Minibinder design against a helix-turn-helix domain-containing protein from Eubacteriales

This site on a helix-turn-helix domain-containing protein from Eubacteriales asks a binder to satisfy several kinds of chemistry at once. An exposed strand offers backbone hydrogen bonds, while the neighboring helix runs from acidic side chains into a mix of hydrophobic and basic ones. Nothing here was made or assayed, so every structure and outcome is computed.

Target sequence: MRTKFKLFTSKSIETEEAENAIEATKLIDMQARHLRAIYKTECLDVKQLQSVLNVGESNVYDWLKKCQSVRTIGRRKVVPIIVVANYLVTGNY

Starting binder, 89 residues: GDSMEVEFEADLSPSMSPDEVAEAMIGEFLRATSFPALKRAVRRSRPSMRRLMRKVDNLLIPNATKVELAIDLMSERLKRVMRRVLAAQ

Modelled complex:
């Protein structure tokens, strides 16, 4: 597939740090959109987190201890998908 | 005003990894350029481009989506490289 690209050089200048932040936001948004499409929900429970993080249950609970956005609904712990997507991209939670 | 447009083509396929897309686009971009300073700026930015493509590859998304995202991000990065080179003149 031949794909043509045009690059415009403008006087608009962005710092490298701001550019990295913009790129990270695009990665996070794409990851979150995909997770929402798979799980049909806005939050992931422990079993779903095991699948997404590819770790066992005890490692998920260790992860949850460090996460600032854990919600508890009765006995169920859930985490918003945007938080999980941010972690997958940046390592921050 | 004082804008410059660089036009180039790359042979891309849905089977390529993000790293392969980045290498193809960088290679064709450098072949299309006539400015030694531009070539040096792109060469110096390649390590950060490879790190970005690794982040794309590590996403839990379909491969075709990785390729599309890689193209978008690499195109924007090359635009920023060009802006920095011209601003230094």
């Amino acid at each position: 597939m031949r794909t043509k690209f045009k690059l415009f050089t403008s006087k608009s200048i962005e710092t490298e740090e701001a550019e990295n932040a913009i790129e990270a936001t695009k990665l996070i948004d794409m990851q979150a959109r995909h997770l929402r499409a798979i799980y049909k929900t806005e939050c992931l429970d422990v079993k779903q987190l095991q699948s997404v993080l590819n770790v066992g249950e005890s490692n998920v609970y260790d992860w949850l201890k460090k996460c600032q956005s854990v919600r508890t609904i009765g006995r169920r712990k859930v985490v918003p998908i945007i938080v999980v997507a941010n972690y997958l991209v940046t390592g921050n939670y | 005003g004082d804008s410059m447009e660089v036009e180039f083509e790359a042979d891309l396929s849905p089977s390529m990894s993000p790293d392969e897309v980045a290498e193809a686009m960088i290679g064709e971009f450098l072949r299309a350029t006539s400015f030694p300073a531009l070539k040096r700026a792109v060469r110096r930015s390649r390590p950060s481009m490879r790190r970005l493509m690794r982040k794309v590859d590590n996403l839990l998304i379909p491969n075709a989506t990785k390729v599309e995202l890689a193209i978008d991000l690499m195109s924007e990065r090359l635009k920023r490289v060009m802006r920095r080179v011209l601003a230094a003149q």

The starting binder paired its strand with the target's and set its second and third helices, with their connecting loop, against the target helix. Each step mutated the incumbent, the best design so far, and was compared with it. Residues belong to the binder unless assigned to the target.

Step 1 introduced I61L+K79D+L86I. Loop residue I61 lay against target M30 and H34, while K79 and L86, in the third helix, had no lasting contacts. Computed binding went up, and this became the incumbent. L61 kept the same partners, D79 hydrogen-bonded to target T9, and I86 settled against target T9, S10 and K11. R83 also gained a salt bridge to target E19. Closer engagement by the third helix probably helped.

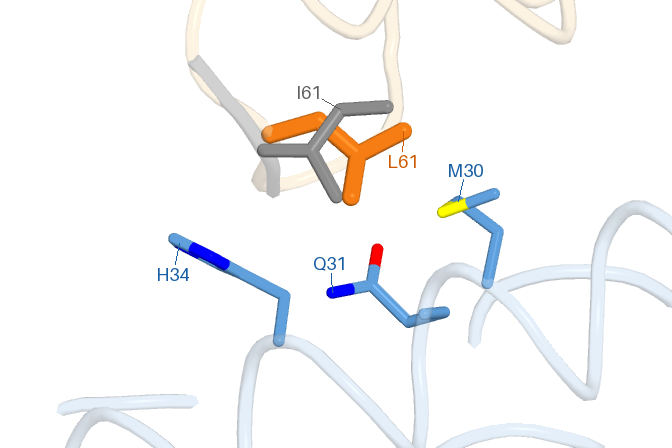
I61L beside target M30, Q31 and H34, with the old side chain gray, the new one orange and target residues blue. Only one of the repeated predictions is pictured each time, with dashes for its possible hydrogen bonds; the discussion ignores those that don't recur across predictions.

Step 2 made L61V+T65M+D79K+V81A. L61 touched target M30 and H34, T65 touched target M30, D79 bonded to target T9, and V81 had no steady partner. Predicted affinity was higher, and all four mutations were carried forward. V61 added target Q31, M65 reached target H34, and K79 lay along target L7 and T9; A81 stayed out of contact. Methionine's long, flexible side chain plausibly covered the patch better, though its contribution was not isolated.

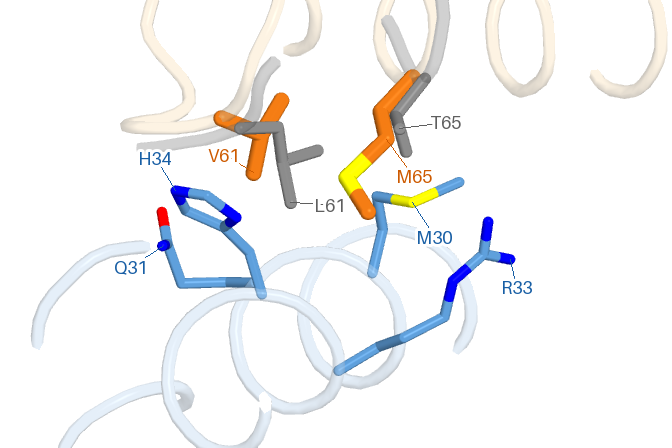
L61V and T65M with target M30, Q31, R33 and H34.

In step 3, E9Q+V61A+R77Q+R84N replaced residues salt-bridged to target R2 (E9), E23 (R77) and E16 (R84), along with the valine on target M30, Q31 and H34. The predicted effect was strongly negative. Q9 still touched target R2 and Q77 hydrogen-bonded to target E23, but N84 was disengaged and A61 retained only target H34. Lost charge pairing and thinner packing may both have contributed.

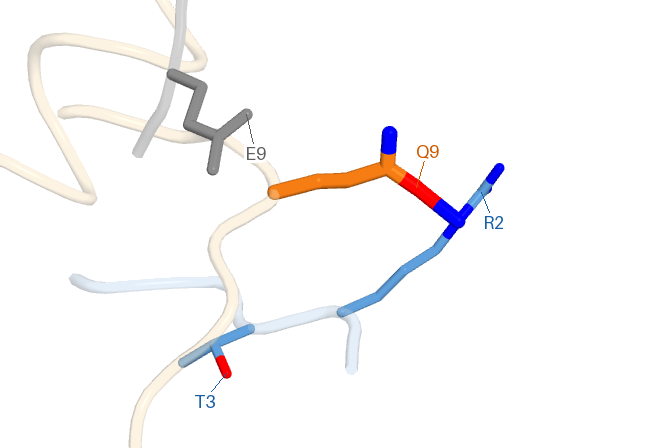
E9Q near target R2 and T3, with the old binder overlaid on the new pose.

Step 4 tried M25I+L52M+R83W+I86Q. M25 rested on target F5 and L52 on target E23. R83 engaged target T9, S12 and E19, and I86 covered target T9 through K11. The variant was a much poorer predicted binder. I25 and M52 kept their partners, whereas W83 and Q86 held none, suggesting that the end of the third helix had lost its anchor.

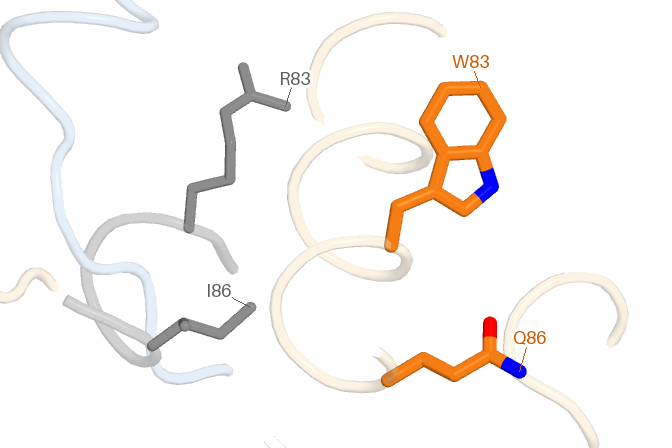
R83W and I86Q, with the old binder overlaid on the new pose and no target residue near enough to draw.

Step 5 combined D2E+L52I+L59F+R83Q. D2 made a backbone bond to target K11, L52 touched target E23, L59 lay on target L27 and M30, and R83 bridged to target E19. The calculation strongly disfavored it. E2 and I52 preserved their contacts, but F59 traded target M30 for V89, and L60 lost its bond to target Q31. Q83 still bonded to target T9 but could not form the salt bridge. Missing charge and a disturbed loop were both plausible causes.

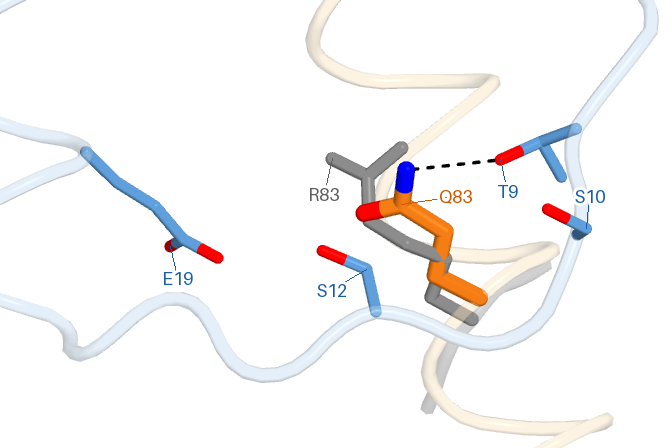
R83Q with target T9, S10, S12 and E19.

Step 6 was E9D+D11E+E68K. The strand acids both paired with target R2, while E68 touched target M30 and paired with target R33. Computed binding went down. D9 and E11 maintained their salt bridges, but K68 had no steady contact. Placing a positive charge near the target's arginine seemed the likeliest cost.

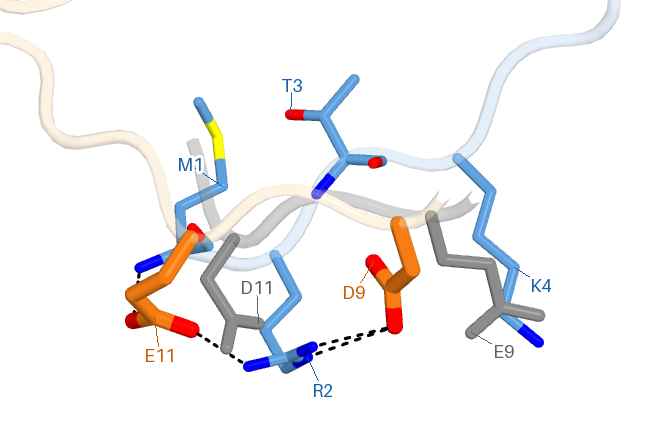
E9D and D11E along target M1, R2, T3 and K4.

For step 7, V61L+L69E+R83Q altered the valine on target M30, Q31 and H34, the leucine on target K26, L27 and M30, and the arginine bridging to target E19. Predicted affinity was far lower. The complex could not be modelled with confidence, so no new contacts could be assigned. Burying a carboxylate in place of L69 would be expected to be costly.

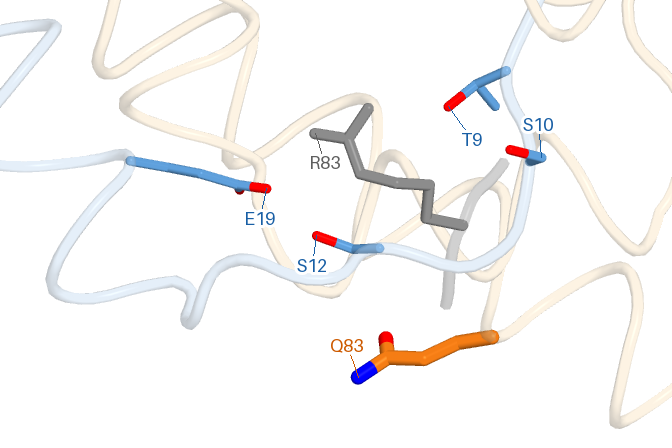
R83Q near target T9, S10, S12 and E19, with the variant overlaid on the earlier design's pose.

Step 8 brought V6W+D72R+R83S. V6 paired through its backbone with target L7, while D72 and R83 formed salt bridges to target K26 and E19, respectively. The predicted effect was large and negative. W6 kept the pairing and added packing on target L7, but R72 sat near the like charge of target R33, and S83 disengaged. The electrostatic losses probably outweighed any added packing.

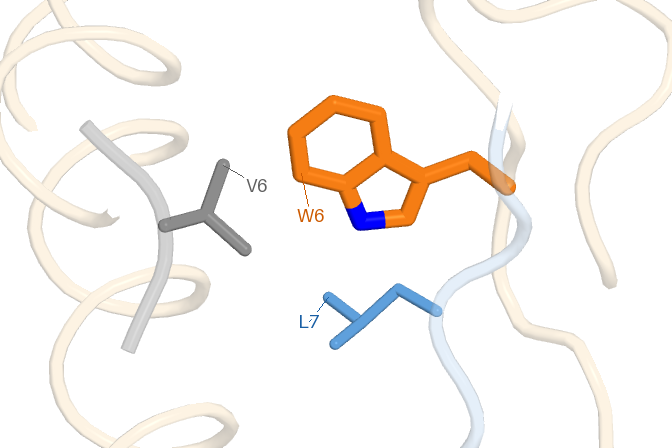
V6W beside target L7, with the old binder overlaid on the new pose.

Step 9 applied F8N+E9S+L60F+R84K. F8 lay on target F5 and L7, E9 paired with target R2, L60 contacted target Q31 and L88, and R84 paired with target E16. Computed binding fell sharply. The pose shifted, and although F60 kept the loop's contacts, N8, S9 and K84 held none. Stripping the strand of an aromatic ring and an acid likely loosened it.

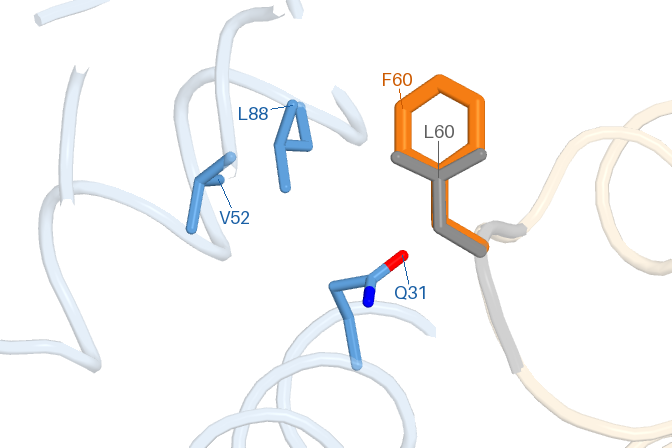
L60F with target Q31, V52 and L88.

In step 10, L59M+L69E+I71V+R83S changed two leucines on target L27 and M30, the isoleucine on target F5, and the arginine at target T9 and E19. This was a far poorer predicted binder. In a shifted pose, V71 still met target F5, but M59 and E69 lost contact and S83 only grazed target T9. As in step 7, an acid at 69 came with loss of R83, so their effects could not be separated.

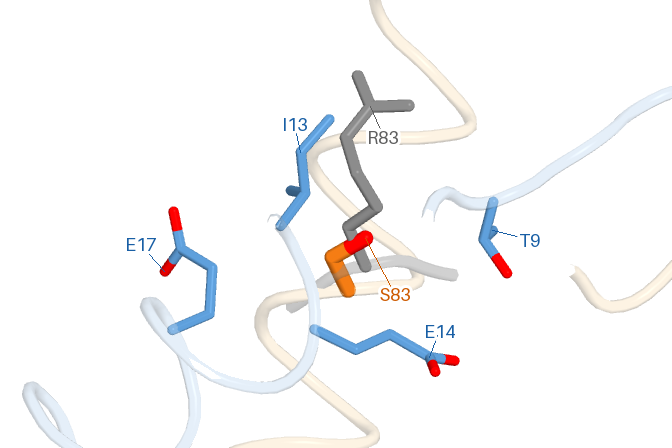
R83S with target T9, I13, E14 and E17, the old binder overlaid on the new pose.

Step 11 tested K55R+S75A+R84E. K55 lay on target L27, S75 brushed target F5 and L7, and R84 bridged to target E16. Predicted affinity was essentially unchanged, and the incumbent stayed. R55 kept its packing, A75 remained marginal, and E84 lost the bridge. That outlying charge pair therefore appeared dispensable.

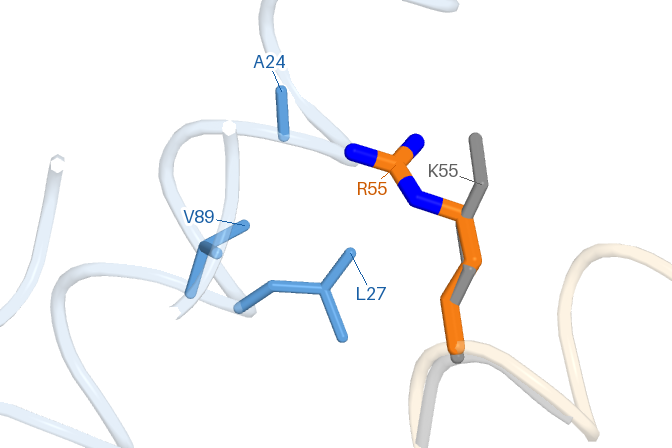
K55R with target A24, L27 and V89.

Step 12 made E9Q+L59W+M65N+E68V. E9 paired with target R2; L59, M65 and E68 all touched target M30, with E68 also bridging to target R33. The set was heavily disfavored by the calculation. Q9 hydrogen-bonded to target R2, W59 lay on target L27, Q31 and V89, and N65 and V68 lost contact. Uncovering target M30 was a likely cause.

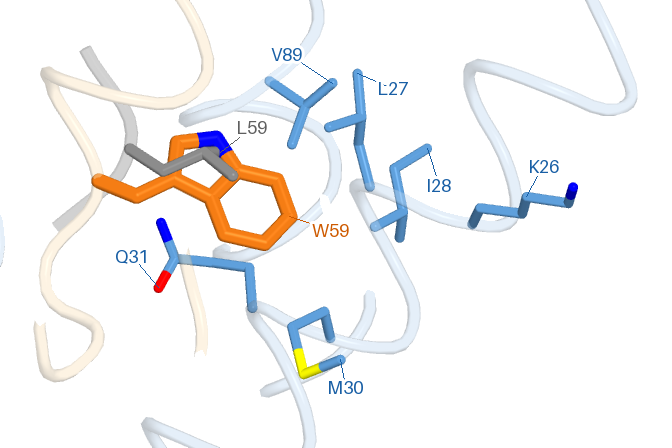
L59W among target K26, L27, I28, M30, Q31 and V89.

Step 13 introduced F35D+M49F+V61I+K79R. F35 and M49 had no steady target contact, V61 touched target M30, Q31 and H34, and K79 touched target L7 and T9. The predicted effect was about neutral, leaving the incumbent in place. D35 and F49 stayed clear, I61 kept the same partners, and R79 added target F8. Conservative replacements at 61 and 79 seemed tolerable.

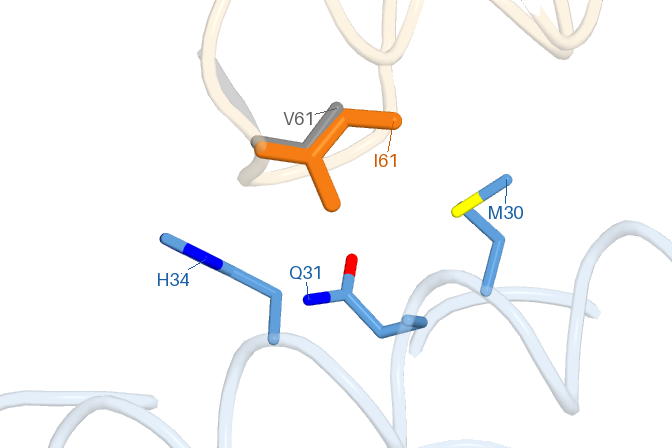
V61I with target M30, Q31 and H34.

Step 14 combined D2E+V61I+M65T. D2 bonded through its backbone to target K11, while V61 and M65 shared target M30 and H34. Computed binding dropped steeply. E2 lost the backbone bond, I61 lost target Q31, and T65 no longer reached target H34. Since I61 was tolerated in step 13, suspicion fell on the shorter residue at 65 or the frayed strand end.

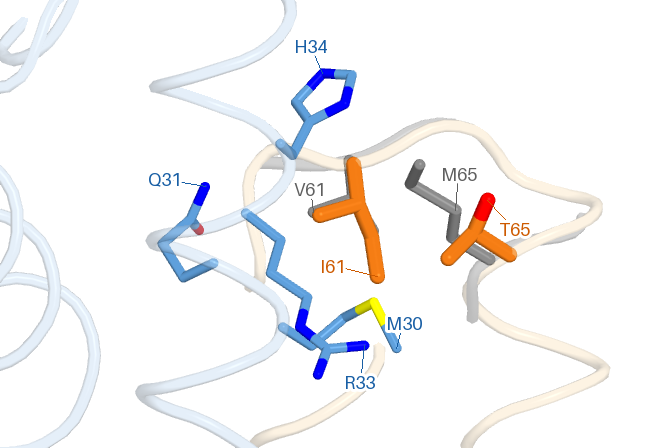
V61I and M65T with target M30, Q31, R33 and H34.

Step 15 tried L12W+L52I+D72E+L73K. L12 rested on target F5, L52 and L73 on target E23, and D72 paired with target K26. Predicted affinity was much lower. W12 left target F5 for M1 and T3, I52 kept its partner, E72 scarcely met target K26, and K73 lay on target E23 and L27. Retaining the charge at 72 did not preserve the salt bridge, suggesting that geometry mattered too.

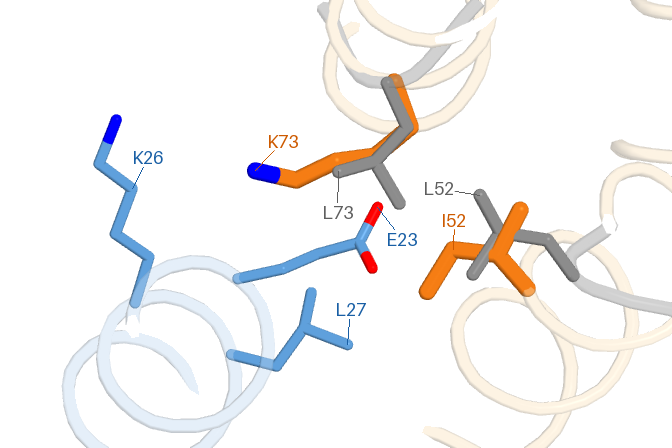
L73K and L52I with target E23, K26 and L27.

In step 16, S3A+E5A+F8L+E76S replaced S3 on target F8 and S10, E5 paired with target K6, F8 on target F5 and L7, and E76 at the fringe of target K26. The calculation disfavored this by a wide margin. A3 only grazed target T9, A5 touched target F8 instead, and S76 remained peripheral. L8 lost target L7, while L12 and I71 lost target F5, pointing to a weakened hydrophobic cluster.

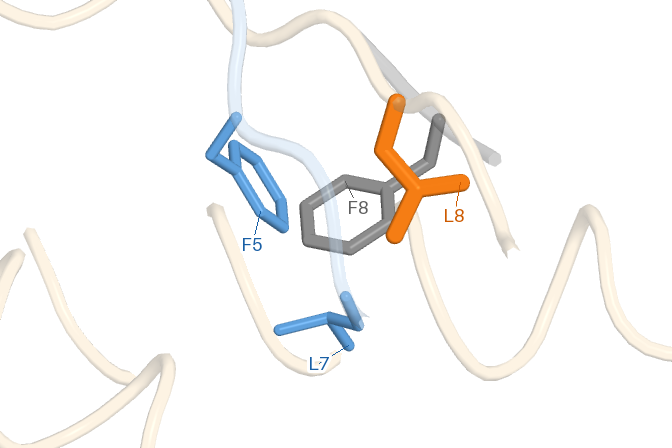
F8L with target F5 and L7.

Step 17 was M4F+L12E+K55Q+M82A. M4 and L12 made backbone bonds to target T9 and M1, respectively, and L12 also touched target F5. K55 lay on target L27, and M82 on target L7 and T9. The result was a much poorer predicted binder. Q55 kept its contact, but F4 and E12 lost their strand pairing and A82 hardly reached target L7. The strand seemed to have loosened at both ends.

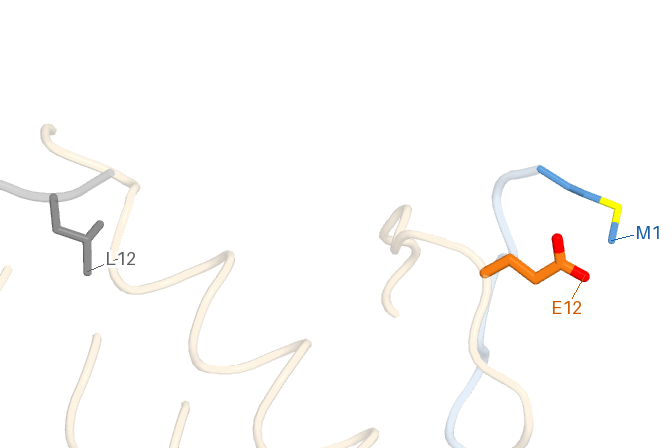
L12E near target M1, with the old binder overlaid on the new pose.

The best design overall came from step 2. It differed from the start by I61V+T65M+V81A+L86I, position 79 having returned to lysine, and was a far better predicted binder, with a confidently modelled interface.

Final sequence: GDSMEVEFEADLSPSMSPDEVAEAMIGEFLRATSFPALKRAVRRSRPSMRRLMRKVDNLLVPNAMKVELAIDLMSERLKRAMRRVIAAQ

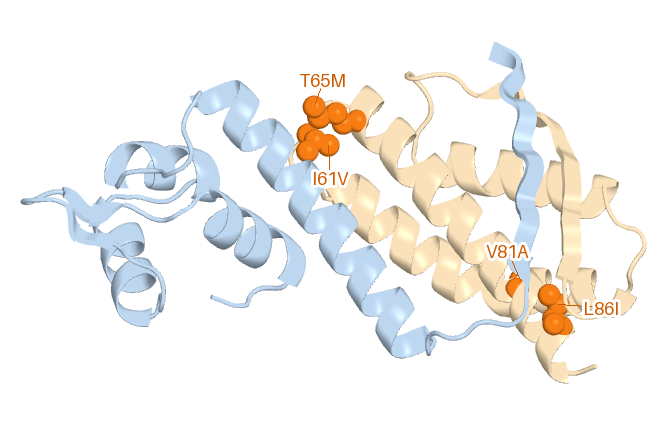
The final complex, with the target pale blue, the binder pale orange and side chains changed from the start shown as orange spheres.

Because mutations came in groups, the preferences of single positions remain inferences. The predictions favor a binder strand paired along target M1 to K11, with acids at 5, 7, 9 and 11 facing target K6 and R2. They favor hydrophobic cover for target F5 and L7, notably from F8, L12 and M82. Over target L27, M30 and H34, they favor leucines at 59 and 69, valine or isoleucine at 61, and methionine at 65.

Along the third helix, the predictions favor E68 and D72 opposite target R33 and K26, arginines at 77, 80 and 83 opposite target E19 and E23, and I86 against target T9 to K11. Every variant that replaced R83 was a much poorer predicted binder, whereas 55, 79 and 84 allowed some freedom. The changes to avoid, on these calculations, are positive charge at 68 or 72, acids at 12 or 69, aromatic bulk at 59, and smaller side chains at 8 or 65.